Minibinder design against a Saccharopolyspora anti-sigma factor antagonist

The binder covered a surface of the Saccharopolyspora anti-sigma factor antagonist made up of two helical stretches and their neighbouring loops. Alanine, valine, leucine and phenylalanine lay there alongside charged aspartate, glutamate and arginine side chains. The binder, a 65-residue miniprotein, faced this surface with four strands.

Target sequence: MVVRVGGDLDCRTAPDLQELLTTRLSSMADTVVLDLSGLQFIGVAGLEVLVRARRQAGSRGIGLRLVGGEARCLRRALLAADLTDSFPCCATLQEALATVSGRTRELRAVG

Starting binder sequence: MKEKIKEIIKKILKSDAEFELLGEKYSEEDDIRYFFFLPYDGGKRKLLELQLNNKDELIKHIIME

Computed backbone of the complex, before any changes:
Amino acid sequence: MVVRVGGDLDCRTAPDLQELLTTRLSSMADTVVLDLSGLQFIGVAGLEVLVRARRQAGSRGIGLRLVGGEARCLRRALLAADLTDSFPCCATLQEALATVSGRTRELRAVG
Amino acid sequence: MKEKIKEIIKKILKSDAEFELLGEKYSEEDDIRYFFFLPYDGGKRKLLELQLNNKDELIKHIIME
């Protein structure tokens, strides 16, 4: 399962991602890959979505992998929030998929 | 702009904190400028987002602790 986010993750866009992740992390999926490599901006609302998704995945035993790529805004935000250990990131989608058995799906671009 | 933002942050946090700009963008859809900061106030780690209109007036702020 792959969820792709591009552009901005802010108060305007975060609710849509929150709803999608809540649904996908309630399913029987073994791993969700969240591709944030196209992210241009992330604010407080966006970080809160990631924290909630991490918590939900943990409580359900579902793998949640992030692809950060070249998204400097994500790296800076995670570092500033002291969340880098909670959100280990693959550099590329190909790396994240190489460790997952299953189909790749592109569900949504945000932004 | 930096001095105006500094005054806004000072009022919100009630301290004369230094801060690091983590991100900034303009939303044409809303005509709102977003600013995302890490303040250095010596206390509990916080993240601060400001949303300003085209007259540089604060519309909304959000704190993540």
């Amino acid at each position: 399962m792959v969820v792709r986010v591009g552009g901005d993750l802010d108060c305007r866009t975060a609710p849509d991602l929150q709803e999608l992740l809540t649904t996908r992390l309630s399913s029987m999926a073994d791993t969700v890959v969240l591709d944030l490599s196209g992210l241009q901006f992330i604010g407080v609302a966006g970080l809160e979505v990631l924290v909630r998704a991490r918590r939900q995945a943990g409580s359900r035993g579902i793998g949640l992998r992030l692809v950060g790529g070249e998204a400097r805004c994500l790296r800076r935000a995670l570092l500033a929030a002291d969340l880098t250990d909670s959100f280990p990131c693959c550099a590329t989608l190909q790396e994240a998929l190489a460790t997952v058995s299953g189909r790749t799906r592109e569900l949504r671009a945000v932004g | 702009m930096k001095e105006k933002i500094k005054e806004i942050i000072k009022k919100i946090l009630k301290s004369d904190a230094e801060f690091e700009l983590l991100g900034e963008k303009y939303s044409e859809e809303d005509d709102i400028r977003y600013f995302f900061f890490l303040p250095y106030d010596g206390g509990k780690r916080k993240l601060l987002e400001l949303q300003l209109n085209n007259k540089d007036e604060l519309i909304k702020h959000i704190i993540m602790e």

All structures and binding effects described here were computed, not measured. Each set of mutations was made in the working design, meaning the best binder up to that point.

Design 1. Glutamate 20 to aspartate, phenylalanine 36 to tyrosine, leucine 47 to valine and glutamate 49 to aspartate together lost to the starting design on predicted affinity. In the binder, Glu20 had formed a salt bridge with target Arg76, Phe36 and Leu47 had covered nonpolar surface, and Glu49 had hydrogen-bonded to the backbone of target Val44. The mutations shortened three side chains and added a hydroxyl to the fourth, but no reliable complex emerged to show which mattered.

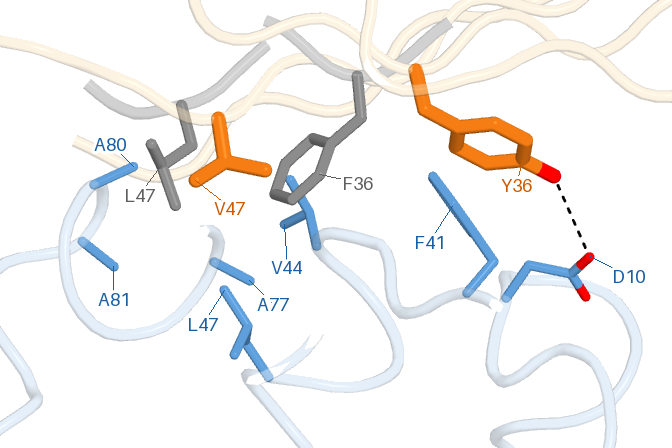
Phenylalanine 36 to tyrosine and leucine 47 to valine, with old side chains in gray, new ones in orange, and target residues including Phe41, Val44 and Ala80 in blue. Only one of the repeated predictions is pictured each time, with dashes for its possible hydrogen bonds; the discussion ignores those that don't recur across predictions.

Design 2. Glutamine 51 to histidine was predicted to stabilize binding and was carried forward. Both side chains, on the third strand, only grazed target Cys11. Binder Arg45 stopped packing against target Ala81 and Asp82, and binder Glu49 against target Val44, so the contacts did not explain the gain.

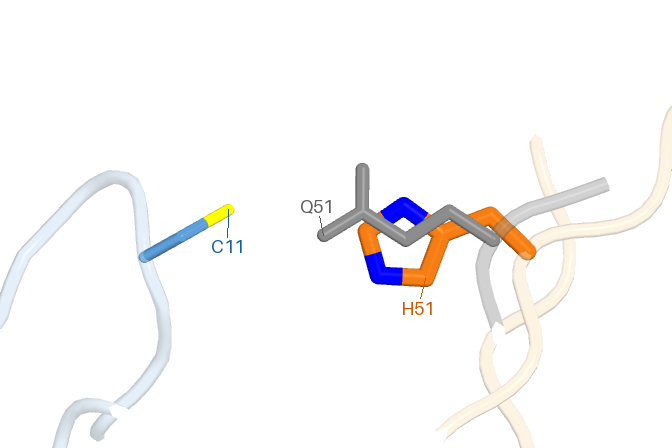
Glutamine 51 to histidine beside target Cys11.

Design 3. With phenylalanine 36 to aspartate, predicted affinity came out far behind that of the working design. From the second strand, the ring had rested against target Phe41, Ile42, Gly43, Val44 and Leu47. The variant could not be placed with confidence, probably because aspartate removed that packing and put a charge against a nonpolar patch.

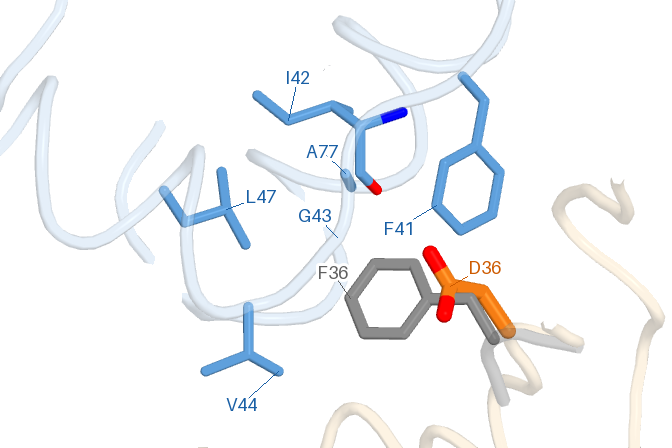
Phenylalanine 36 to aspartate near target Phe41, Ile42, Val44 and Leu47.

Design 4. With lysine 25 to alanine and leucine 38 to methionine, the modelled complex seemed much more loosely bound. Lys25, on the binder's first strand, had formed salt bridges with target Asp8 and Asp10 and leaned on target Phe41, while binder Leu38 had touched target Ala80. No dependable binding arrangement was found. Losing the salt bridges was a plausible cause, although the methionine could have contributed.

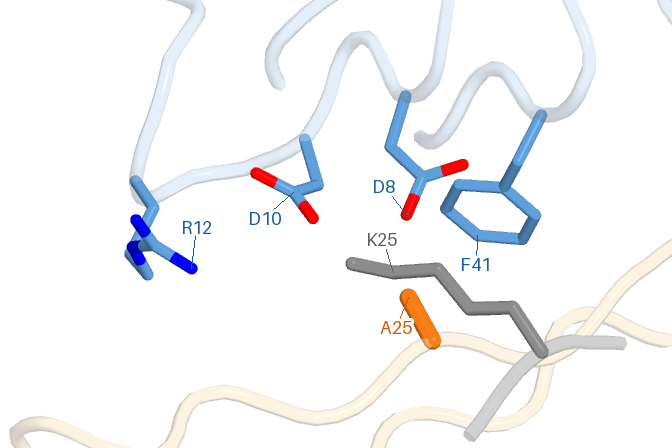
Lysine 25 to alanine near target Asp8, Asp10, Arg12 and Phe41.

Design 5. Phenylalanine 36 to tyrosine, this time alone, lost to the working design on predicted affinity. The variant's position on the target was uncertain. Tyrosine added only a hydroxyl, which suggested that the patch around target Phe41 and Val44 tolerated the extra polarity or length poorly.

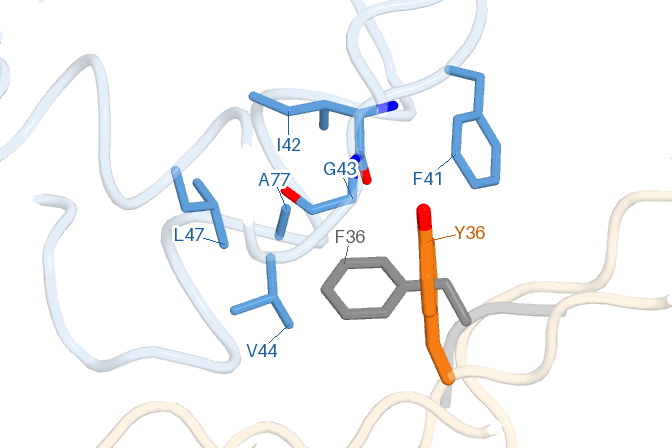
Phenylalanine 36 to tyrosine near target Phe41, Val44, Leu47 and Ala77.

Design 6. Lysine 25 to valine, phenylalanine 36 to methionine, leucine 38 to phenylalanine and arginine 45 to aspartate were predicted to be strongly destabilizing for binding. No trustworthy complex was obtained. Valine could not replace the lysine's salt bridges, nor could aspartate donate the hydrogen bonds that binder Arg45 had made to the backbone of target Leu79 and Ala80. Any of the mutations could have shared in the loss.

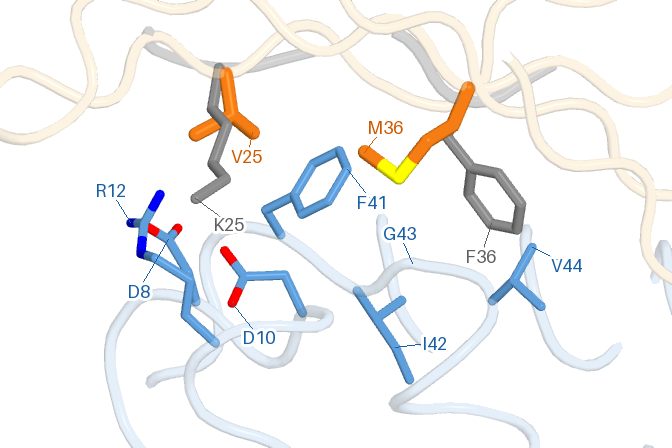
Lysine 25 to valine and phenylalanine 36 to methionine, overlaid on the earlier design's pose near target Asp8, Asp10, Phe41 and Val44.

Design 7. With lysine 14 to glycine, computed affinity came out ahead, and the variant became the working design. This loop position had no lasting contact with the target before or after. Elsewhere, binder Tyr34 packed on target Phe41 again, and binder Arg45 regained target Ala81 while losing its hydrogen bond to target Leu79. Glycine may have eased the loop's conformation, an indirect effect at best.

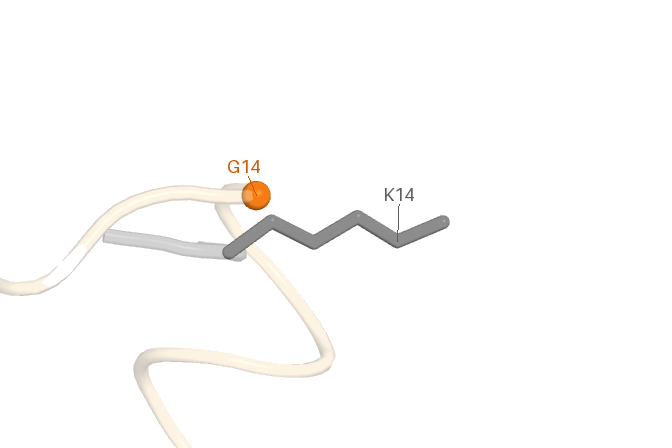
Lysine 14 to glycine, with no target residue near enough to draw.

Design 8. With glutamate 28 to lysine, isoleucine 59 to valine and isoleucine 62 to leucine, the modelled complex seemed more tightly bound, and all three were kept. Only position 62, on the fourth strand, steadily touched the target, and leucine packed against target Val44 as isoleucine had. The contacts gave no reason for the improvement.

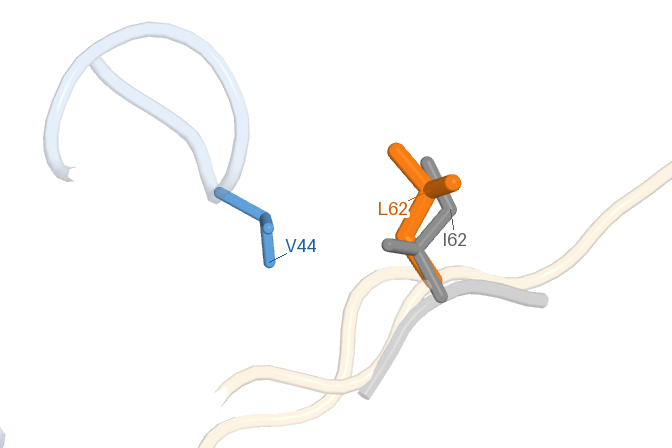
Isoleucine 62 to leucine beside target Val44.

Design 9. Leucine 47 to isoleucine lost to the working design on predicted affinity. Both isomers reached from the third strand to target Ala80 and Ala81, and binder Arg45 even recovered its hydrogen bond to target Leu79. The contacts thus left the loss unexplained, though branching closer to the backbone may have fitted the alanines less well.

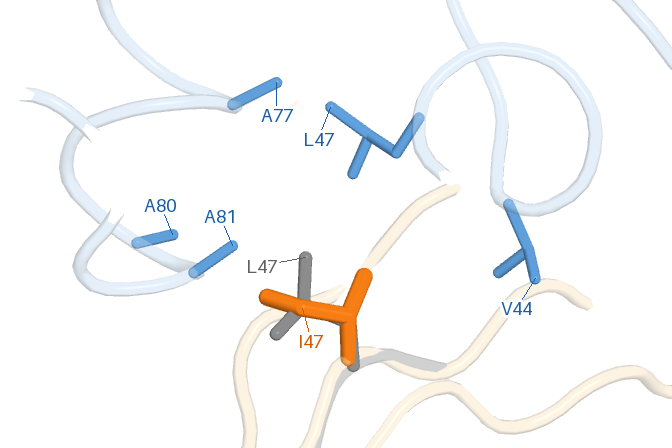
Leucine 47 to isoleucine near target Ala77, Ala80 and Ala81.

Design 10. Leucine 22 to valine with leucine 47 to isoleucine was computed to destabilize binding greatly. Binder residue 22, on the first strand, shifted from target Ala80 to Arg76, and binder Ile47 kept only target Ala81. Binder Leu21 lost its backbone hydrogen bond to target Arg76, and binder Phe36 traded target Ile42 for Ala77. The drop exceeded that for isoleucine alone, perhaps because both mutated residues had let go of target Ala80.

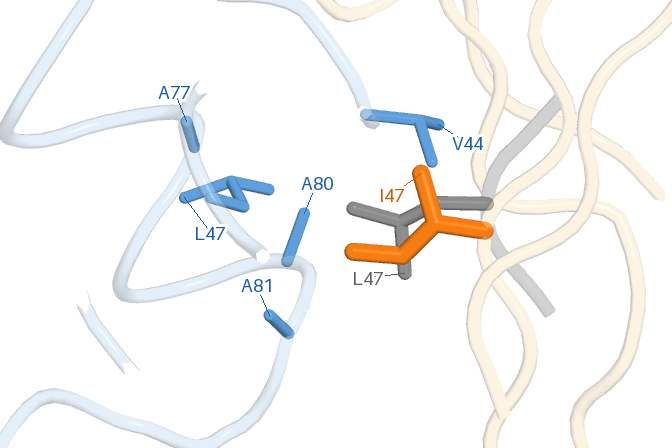
Leucine 47 to isoleucine near target Val44, Ala80 and Ala81.

Design 11. With methionine 64 to arginine, expected affinity came out far behind. The methionine, on the fourth strand, had lain along target Val44, Leu47 and Glu48. Arginine might have paired with that glutamate, but no convincing complex formed. The cost of placing a charge against the nonpolar residues probably outweighed any such benefit.

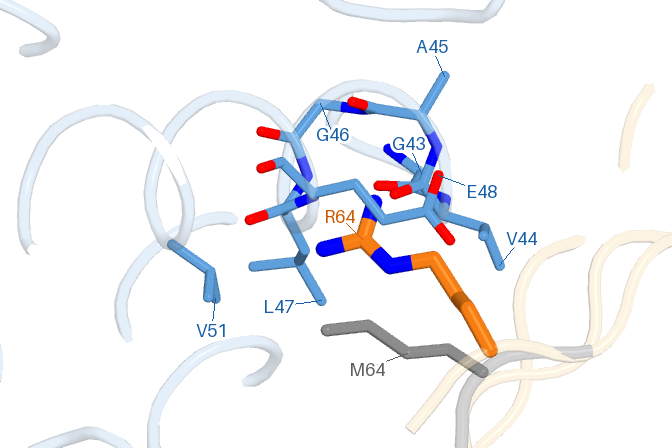
Methionine 64 to arginine, overlaid on the earlier design's pose near target Val44, Leu47 and Glu48.

Design 12. With leucine 22 to valine and phenylalanine 36 to leucine, the modelled complex seemed more tightly bound, and both entered the working design. Binder Val22 held target Ala80 this time, while also packing on target Arg76 and making a backbone hydrogen bond to it. Binder Leu36 only brushed target Ile42, Val44 and Ala77. Binder Glu20 lost its salt bridge to target Arg76, and binder Lys25 its packing on target Asp10. Given design 10, the value of the valine apparently depended on the mutation accompanying it.

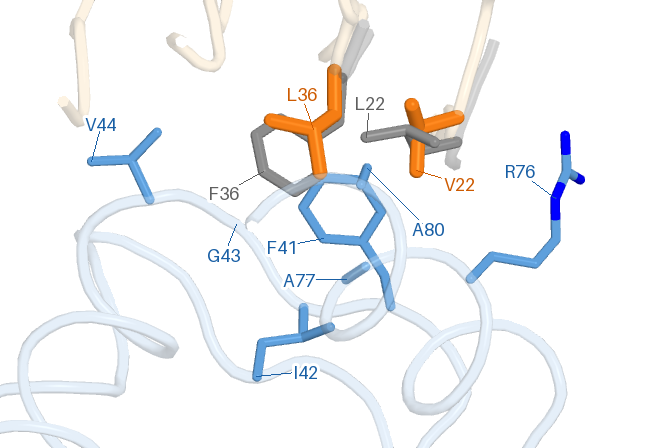
Phenylalanine 36 to leucine and leucine 22 to valine near target Phe41, Val44, Arg76 and Ala80.

Design 13. Arginine 45 to asparagine with glutamate 49 to arginine lost heavily on predicted affinity. Both original residues, on the third strand, had hydrogen-bonded to the target's backbone, the arginine at Ala80 and the glutamate at Val44. The variant had no reliable placement. Asparagine may have been too short, and arginine could not accept a hydrogen bond as glutamate could, but their effects were not separated.

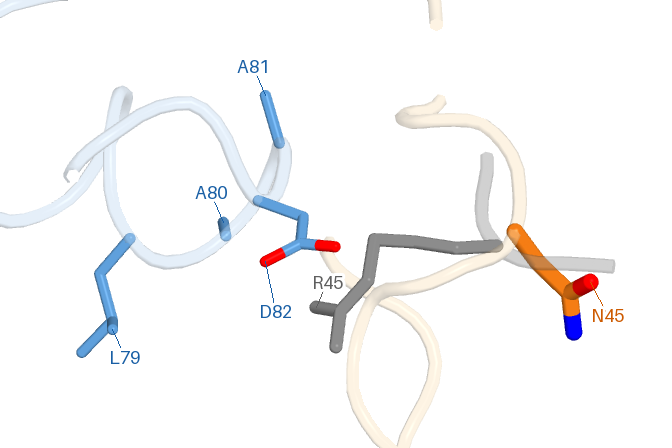
Arginine 45 to asparagine, overlaid on the earlier design's pose near target Leu79, Ala80, Ala81 and Asp82.

Design 14. Alanine 17 to proline, serine 27 to aspartate, proline 39 to valine and aspartate 56 to asparagine were predicted to stabilize binding, and all were retained. On the binder's first strand, Ser27 had scarcely reached target Arg12, whereas Asp27 formed a salt bridge with it. Binder Val22 added packing on target Ala77, and binder Arg45 exchanged packing on target Ala81 and Asp82 for a hydrogen bond to the backbone of target Leu79. The salt bridge was a plausible contributor. The other mutations made no steady target contact but could also have helped, for instance by removing a proline from a strand.

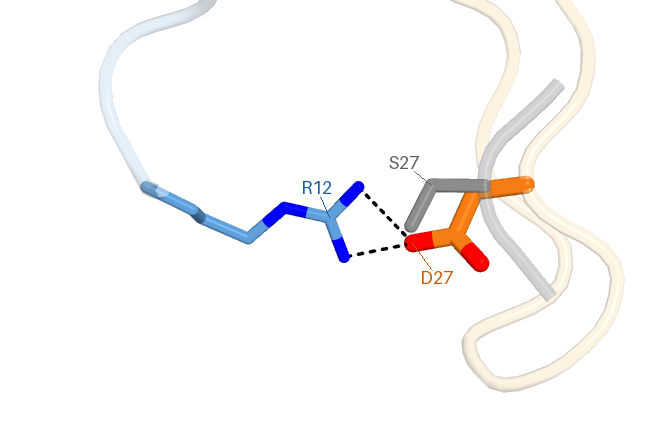
Serine 27 to aspartate beside target Arg12.

Design 15. With valine 22 to leucine, lysine 25 to arginine, phenylalanine 35 to lysine and phenylalanine 37 to leucine, predicted affinity came out far behind. Binder Arg25 preserved the salt bridges to target Asp8 and Asp10 but sat near the like charge of target Arg12. Binder Leu21 lost its hydrogen bond to target Arg76, and binder residues 22, 38 and 45 all lost contacts with target Ala80. New contacts with target Arg76 and Phe41 apparently did not compensate. Binder positions 35 and 37 stayed off the interface, though changing them may have disturbed the fold.

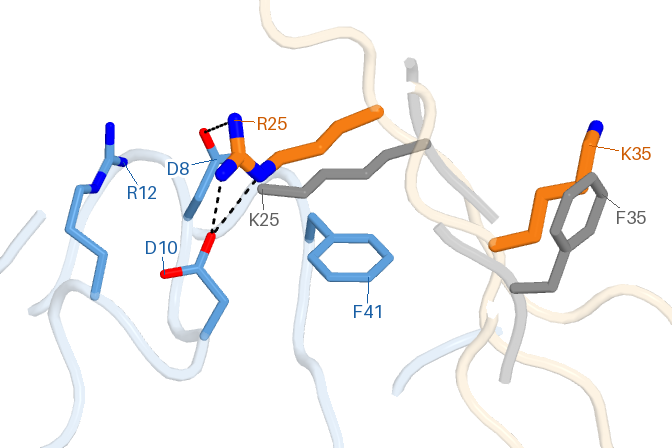
Lysine 25 to arginine and phenylalanine 35 to lysine, shown with target Asp8, Asp10, Arg12 and Phe41.

Design 16. With leucine 47 to isoleucine in the updated working design, the modelled complex seemed more loosely bound. Packing on target Ala80 and Ala81 persisted, and binder Leu36 gained contact with target Phe41 and Gly43. As in design 9, the contacts did not account for the loss, which suggested a preference for leucine's shape.

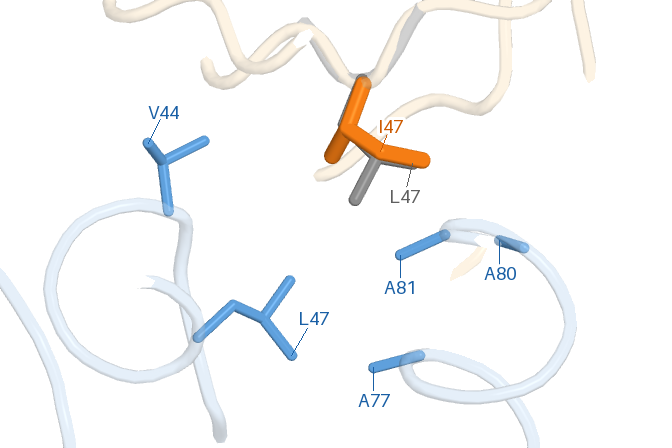
Leucine 47 to isoleucine near target Val44, Ala77, Ala80 and Ala81.

Design 14 was the best overall and was predicted to bind far better than the starting design, with a confidently modelled interface. It carried the mutations from designs 2, 7, 8, 12 and 14.

Final binder sequence: MKEKIKEIIKKILGSDPEFELVGEKYDKEDDIRYFLFLVYDGGKRKLLELHLNNKNELVKHLIME

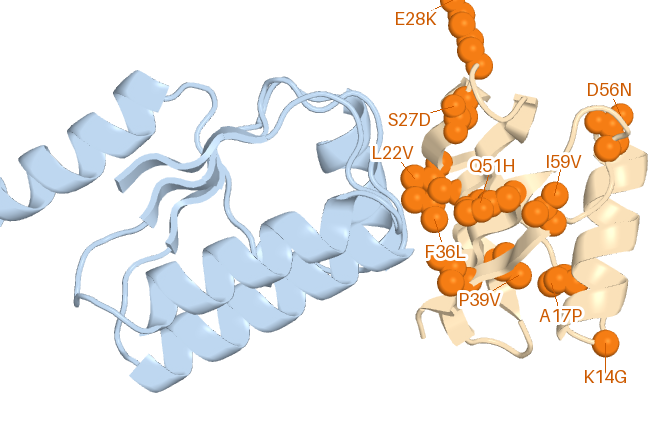
The whole final complex, with the target in pale blue, the binder in pale orange and side chains that differ from the start as orange spheres.

The predictions favored a nonpolar binding face, with binder Val22, Leu38 and Leu47 gathered around target Ala80, and binder Leu62 and Met64 against target Val44. Binder Tyr34 covered target Phe41. Binder position 36 suited phenylalanine or, together with Val22, leucine.

Around that face, the favored design matched binder Lys25 to target Asp8 and Asp10, and binder Asp27 to target Arg12. Binder Arg45 and Glu49 hydrogen-bonded to the target's backbone, and binder Leu21 and Val22 made backbone hydrogen bonds to target Arg76, although none of these roles was tested by a lone mutation. Binder His51 and Gly14 each improved predicted binding without a clear contact to explain it. The clearest substitutions to avoid were aspartate or tyrosine at binder position 36, arginine at 64 and isoleucine at 47.